# Side-chain changes in a minibinder against a Campylobacterota serine hydrolase

The target is a serine hydrolase family protein from Campylobacterota, possibly a single domain of it. The site is a surface helix together with the loop and strand that follow.

Target sequence: MKKVLIVHGWGGSDYPHWQSWLAGEIAKDYGCVYFLKFSDVDNPTKATWSKELLNAMDDFNPDIVICHSVANTLWFHLANEQKLKKVQKLFLVAPPSMDTHIKELNEFFPCKSPTELYAQDAILVGSSNDPYMDESELLRLQAELGIEMKLLQNAGHINADSNFGKWEWLLSEVKISYKI

Starting minibinder, 93 residues: PSEEERERKMAQARDIIEFLEGIIEKHEARVEALEERLEEDGPDEEVEDEARRLRGNVHAAPSEISFLERFIDQGGDSDVDMADMLSYAKLLQ

Folding the sequences together gives this model.
Amino acid sequence: MKKVLIVHGWGGSDYPHWQSWLAGEIAKDYGCVYFLKFSDVDNPTKATWSKELLNAMDDFNPDIVICHSVANTLWFHLANEQKLKKVQKLFLVAPPSMDTHIKELNEFFPCKSPTELYAQDAILVGSSNDPYMDESELLRLQAELGIEMKLLQNAGHINADSNFGKWEWLLSEVKISYKI
Amino acid sequence: PSEEERERKMAQARDIIEFLEGIIEKHEARVEALEERLEEDGPDEEVEDEARRLRGNVHAAPSEISFLERFIDQGGDSDVDMADMLSYAKLLQ
């Protein structure tokens, strides 16, 4: 049974966010899932969130990691610092601009795209009208990472506000990976 | 943007699409050759890593092509920096 780690962004991903829904669906299907809950979700620090993610990686030893928003940025920092262990599948959902200017997130930016993602397989999932990441920069990030992308049309930040509470496509993709 | 600027940018977009299509064709042929080498000579980490890199770039190129095709279909009417588009395409060589 593959182990699934779900990593939320700024402010958390509680109900009705798709990450909360996904954790519930995997658990109902007797899947092995860990929905990591970071401390200080409204005022994160890079040092604390790095430690919490690395502890979760060590304790849970996931096969599949699913990042939303600034969690992607955190993954990239840890990849650049060579602190990650290679996972089987990485879902990079709605990364913000690598040079985001938000006061509460200033410790996470700027961020460089890593040359090594620490994943055997990875997919970038973006939105054509994400208020935190324009499509031109998303294309740059994709090219720098050299990975496949699923680009959603007009999906906003791919969160509850853009109607991503239930997301059957992602559940289907993750089910293929965790049901062995 | 002026009609002249739109036409110039659309011509650049077509050139970048052609460049990306060439990258795809070249990399697909190279991956096939590397895979034949692995079958013939057995496992080789360096050869496997290069094939993986090339496949990643092949999978990334269609996204930029699709973006540039939409730019052309819209008559070059959006604010797209073609120097940036070319630089992204060159990362996939």

The target helix presents L139 and A143 among the polar residues E135, S136, R140, Q142 and E144. G146, I147 and E148 lie in the loop, M149 and L151 in the strand, and Q120 in a neighbouring loop. The binder faced this site with its helices 2 and 3.

All structures here were predicted, and every gain or loss in binding was computed from them, not measured. Each variant was built on and compared with the reference, meaning the best design up to that point.

## A60Q and Y88T together: A60->Q/Y88->T

In the starting binder, A60 on helix 2 rested against target Q142 and G146, while Y88 on helix 3 lay over target L139 and R140. With both changed, the variant came out behind in the prediction. It had no reliable bound pose to inspect. Glutamine may have been too long and threonine too short, but their effects could not be separated.

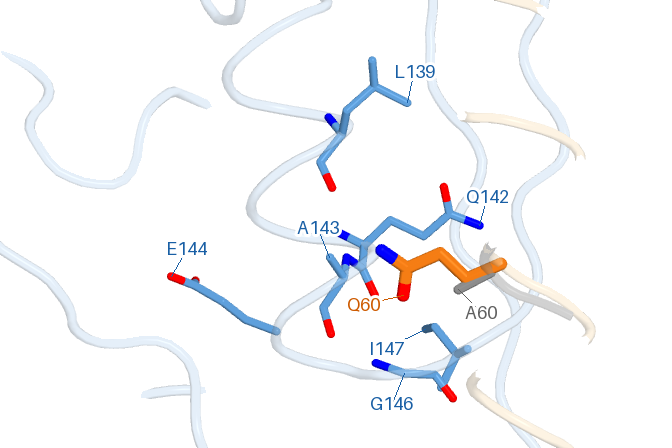
A60->Q laid onto the earlier design's pose near target Q142, A143 and G146, with the old side chain gray, the new one orange and target residues blue. These views use one predicted model apiece and draw its polar contacts as dashes; the text counts only contacts that most of the models share.

## I16->V

Binder I16, on helix 1, had no consistent contact with the target. Shortening it by one carbon put the variant far behind in the prediction, and the complex could not be placed with confidence. Interface contacts do not explain this, though isoleucine may help support the binder's own fold.

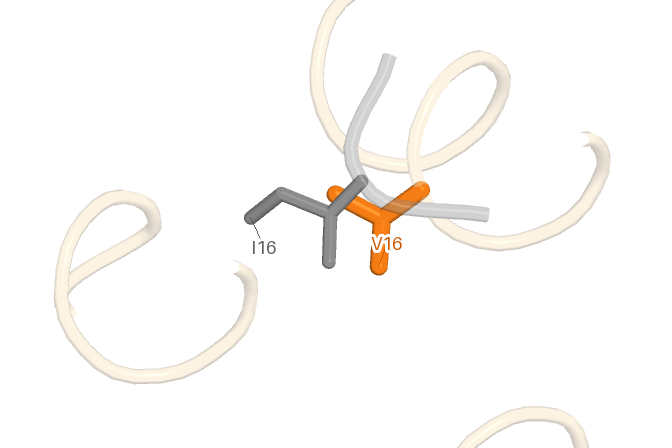
I16->V, with no target residue close enough to be drawn.

## G56->D/Y88->T

G56 on binder helix 2 only grazed target G146 and I147, and binder Y88 covered target L139 and R140. This pair came out far behind in the prediction, leaving the starting design as the reference. No dependable pose emerged. Aspartate may have crowded the target loop while threonine gave up the ring's packing surface, but neither change was tested alone.

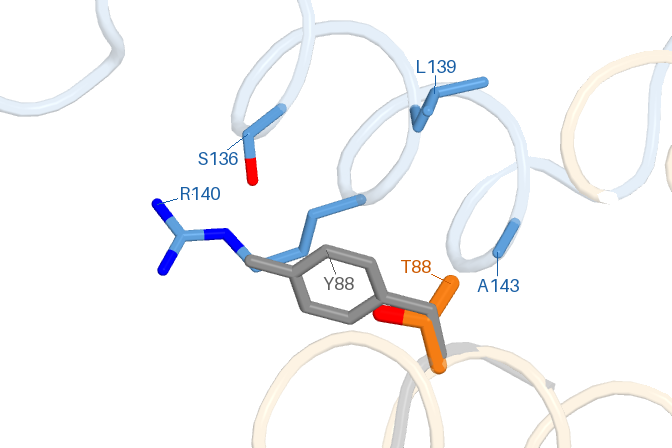
Y88->T laid onto the earlier design's pose, beside target S136, L139, R140 and A143.

## E64->I

Binder E64, on helix 2, brushed the target's L139. Isoleucine came out far ahead in the prediction and was carried into the new reference.

Its contact with L139 was still light, and binder A60 lost its packing against target G146, so added contacts do not account for the gain. A plausible reason is that a carboxylate is costly to shield from water beside a leucine, whereas a compact hydrophobic side chain suits that setting.

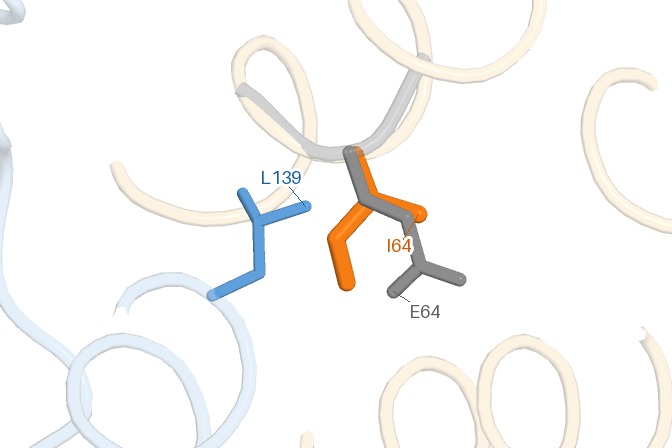
E64->I next to target L139.

## L91->F

On binder helix 3, L91 sat against target A143 and E144. The prediction placed phenylalanine far behind the reference. The ring touched the same residues, so the contacts alone give no explanation. Perhaps a broad, rigid side chain fitted this part of the helix less well than an aliphatic one.

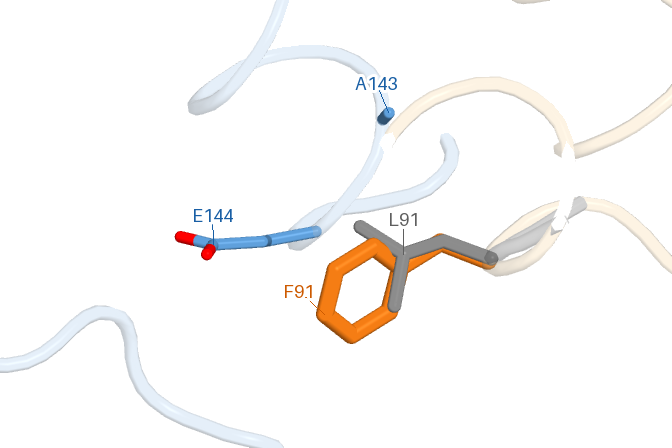
L91->F beside target A143 and E144.

## I64->F

The binder's new I64 made only glancing contact with target L139. When it became phenylalanine, the variant fell far behind in the prediction. F64 packed against target L139 and A143, but binder Y88 lost its contact with L139. The ring probably competed with the tyrosine for space, which shows how more contact at one position can come at a neighbour's expense.

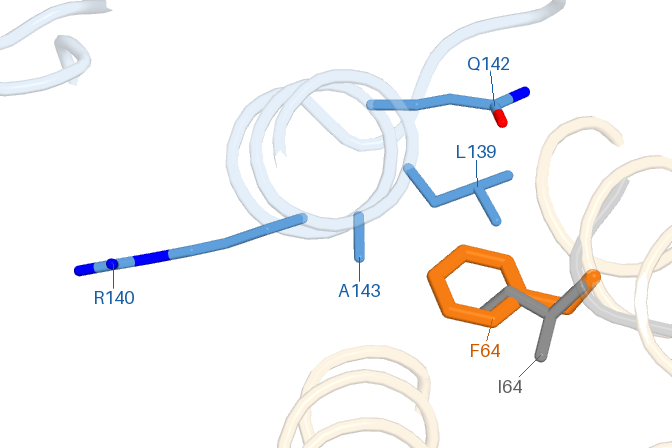
I64->F among target L139, R140, Q142 and A143.

## S63->N

S63 on binder helix 2 formed a hydrogen bond with target Q142. Asparagine came out behind in the prediction.

It kept that bond and reached target M149, and binder I64 settled more firmly on target L139. However, binder Y88 lost L139 and binder L91 lost target E144, while binder R52 moved away from target K86. The longer side chain may have shifted the binder enough to loosen helix 3.

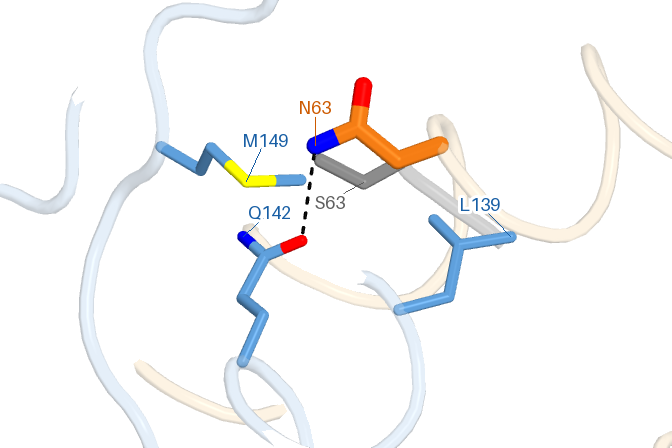
S63->N with target L139, Q142 and M149.

## R52->W

Binder R52, on helix 2, lay close to target K86, another positive charge. Far behind was where the tryptophan variant landed in the prediction, although it removed that pairing and hydrogen-bonded to the backbone of target Q120. These contacts do not explain the loss. A flexible, well-solvated arginine may simply suit this polar edge better than a bulky indole.

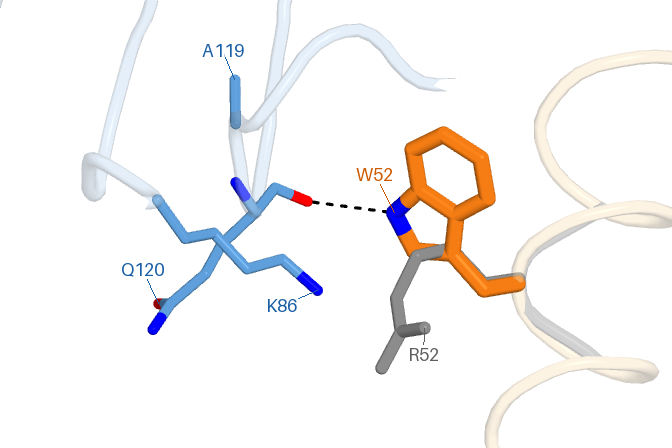
R52->W near target K86, A119 and Q120.

## R70->H

R70 on binder helix 2 made a salt bridge with target E135. Histidine left the variant far behind in the prediction. H70 held no lasting target contact, and a new hydrogen bond from binder Y88 to target S136 did not compensate. Being shorter and mostly neutral, histidine probably lacked both the reach and the charge to pair with E135.

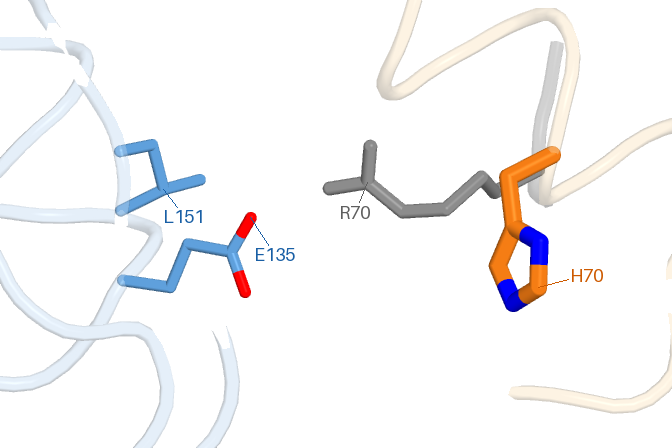
R70->H with target E135 and L151.

## H59->A

Binder H59, on helix 2, leaned on E148 in the target loop. The alanine variant came out ahead in the prediction, so the reference now carried E64->I and H59->A. A59 still packed against E148, suggesting that the imidazole was unnecessary for that contact. Alanine also favors a helix and has no flexible side chain to immobilize, either of which may have helped.

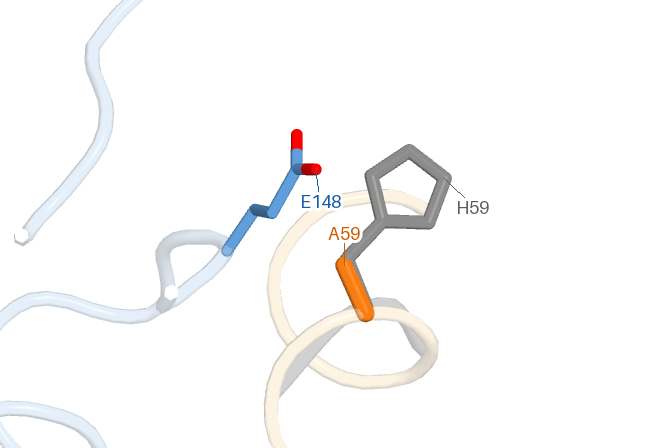
H59->A beside target E148.

## Y88->E

The ring of binder Y88 spanned target L139 and R140. With glutamate there, the design trailed far behind in the prediction. E88 packed against R140 and formed a salt bridge with it, and binder D84 gained a bridge to R140 as well, but position 88 no longer touched L139. Charge pairs that must compete with water were probably a poor trade for aromatic packing on the leucine.

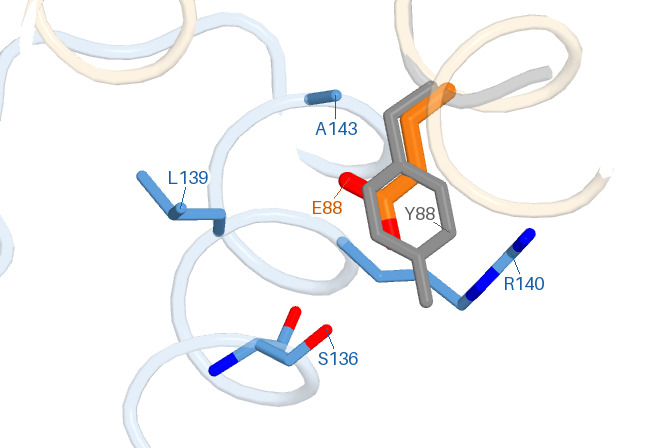
Y88->E facing target S136, L139, R140 and A143.

## Q74->E

Q74 on binder helix 2 had no regular partner on the target. Glutamate came out about level in the prediction and was not kept. It found no partner either, so the added charge presumably had little to act on.

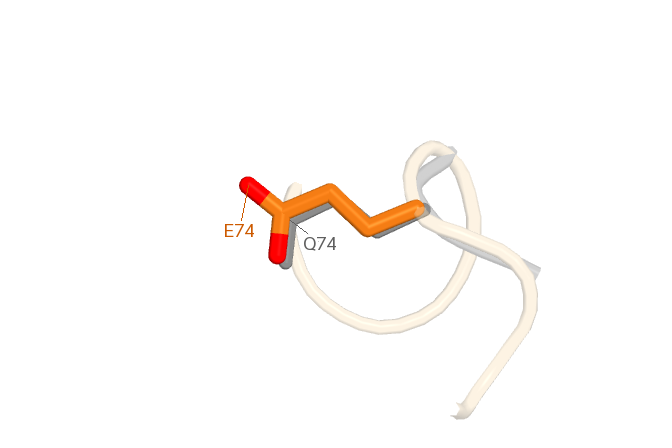
Q74->E, with no target residue near enough to show.

## A60->L

In the reference, binder A60 was tucked against target Q142. Leucine sent the variant far behind in the prediction, with no trustworthy pose. The likely cause was lack of room where the two helices approach closely. That reading also fits the earlier variant containing A60->Q, although only leucine was tested alone.

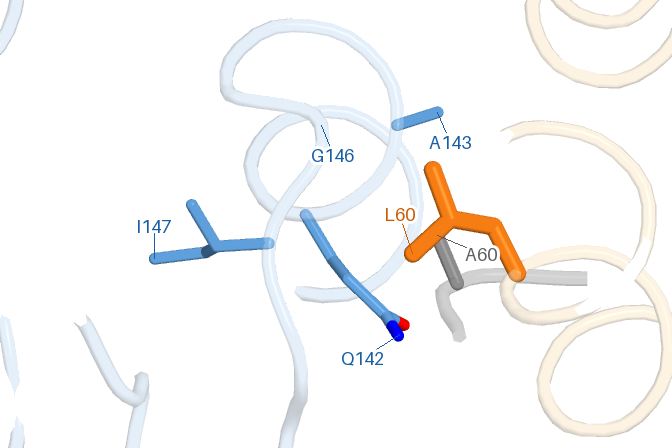
A60->L near target Q142, A143, G146 and I147.

## S63->Y

Binder S63 still supplied its hydrogen bond to target Q142. In the prediction, tyrosine finished far behind. It reached the target strand, packing against M149 and L151 and hydrogen-bonding to the M149 backbone, but the Q142 bond disappeared and binder Y88 came off target L139. Both larger residues tried at position 63 cost that Y88 contact, which suggests that serine's small size let the binder sit well.

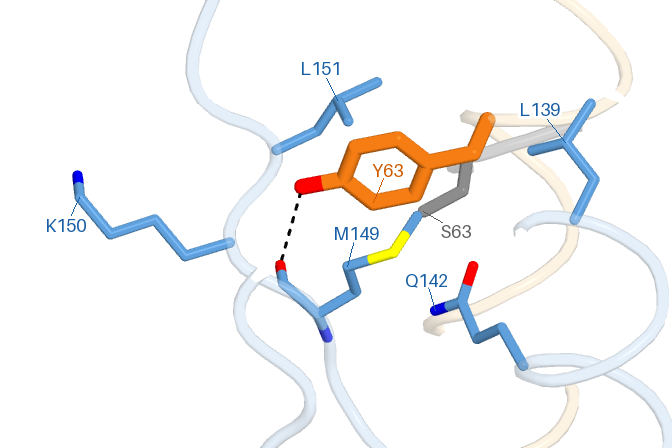
S63->Y with target L139, Q142, M149 and L151.

## A83->D

A83 on binder helix 3 did not steadily touch the target. The aspartate variant ran roughly even with the reference in the prediction, and alanine stayed. D83 likewise made no stable contact, consistent with a position outside the interface.

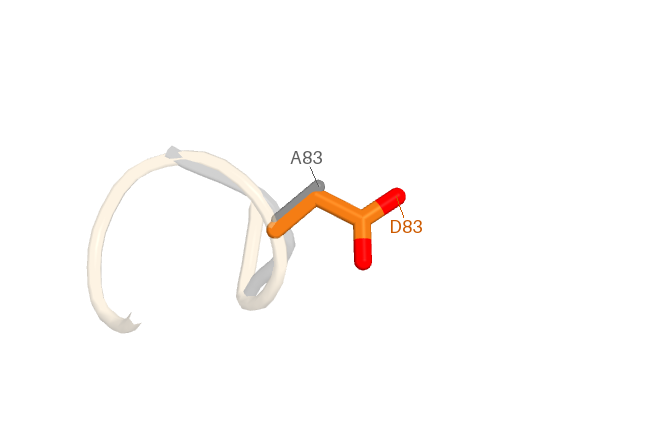
A83->D, with no target residue within drawing distance.

## D15->E

Binder D15, on helix 1, lacked any persistent target contact. Glutamate came out neither clearly ahead nor behind in the prediction and was not carried forward. It preserved the charge and also stayed off the target, so probably little changed.

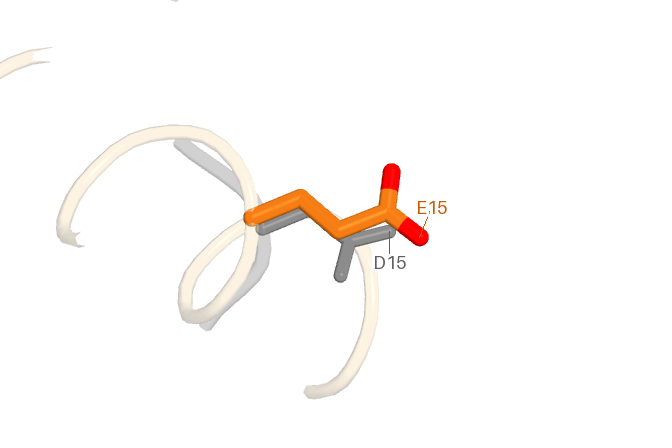
D15->E, with no target residue close enough to appear.

## P62->R/L91->I

P62 on binder helix 2 had no steady contact with the target, while L91 on helix 3 met target A143 and E144. Together the changes came out ahead in the prediction, and both entered the reference.

R62 made no stable target contact, and I91 kept leucine's partners. Elsewhere, binder R52 left target K86 and hydrogen-bonded to the backbone of target Q120. Replacing proline may have regularized helix 2, or isoleucine may have fitted more snugly, but neither change can be credited separately.

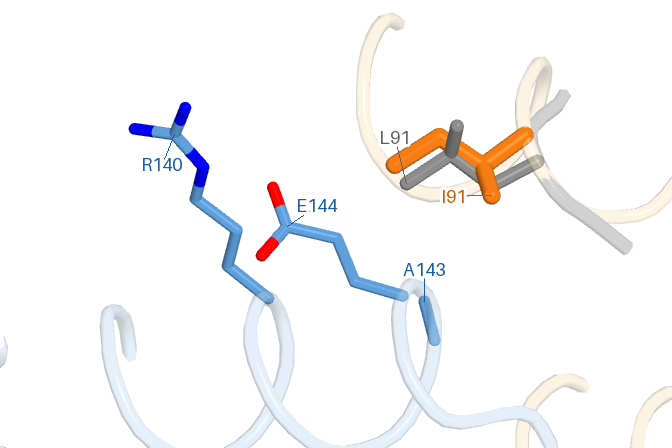
L91->I beside target R140, A143 and E144.

## G56->W

Binder G56 skimmed target G146 and I147. Tryptophan came out far behind in the prediction. It packed against target G146, I147 and E148, but binder R52 lost its bond to target Q120, binder A59 lost target E148, and binder Y88 lost a hydrogen bond to target S136. Losses so widely spread suggest that the indole wedged the surfaces apart. Limited room would also fit the earlier variant containing G56->D.

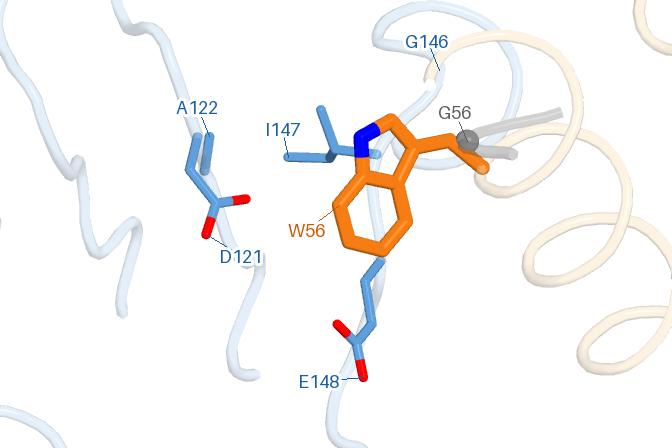
G56->W among target D121, A122, G146, I147 and E148.

## The final design: H59->A/P62->R/E64->I/L91->I

The best design of the series came out far ahead of the start in the prediction, and its interface was modelled with confidence.

Final sequence: PSEEERERKMAQARDIIEFLEGIIEKHEARVEALEERLEEDGPDEEVEDEARRLRGNVAAARSIISFLERFIDQGGDSDVDMADMLSYAKILQ

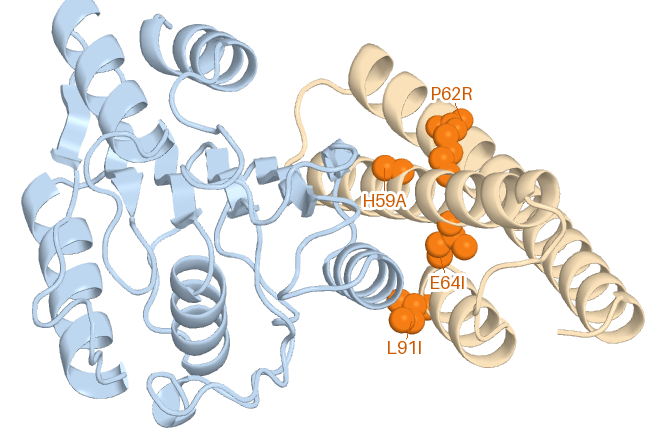
The whole final complex, with the target pale blue, the binder pale orange and the side chains that differ from the start as orange spheres.

## What this target wants from a binder

The predictions favor hydrophobic cover over target L139 and A143. In the final model, binder I64, F67 and Y88 gathered around L139, while A60, I91 and L92 met A143. Branched aliphatic residues were preferred over phenylalanine at 64 and 91, and tyrosine was preferred at 88, where it also lay on target R140 and hydrogen-bonded to S136. Binder M85 packed against S136 too, but like F67 and L92 it was never varied.

Around that patch, the predictions favor polar side chains of suitable reach: binder R70 for target E135, the small S63 for Q142, and R52 near the Q120 backbone. Where helix 2 passes the end of the target helix and its loop, they favor small residues, with glycine at 56 and alanine at 59 and 60. Away from the interface, they favor keeping binder I16, and R62 only as tested alongside I91. The changes at 15, 74 and 83 made little difference.

The things to avoid, by these predictions, are bulk at binder positions 56, 60 and 63, glutamate at 64 or 88, and new contacts that pull Y88 away from target L139.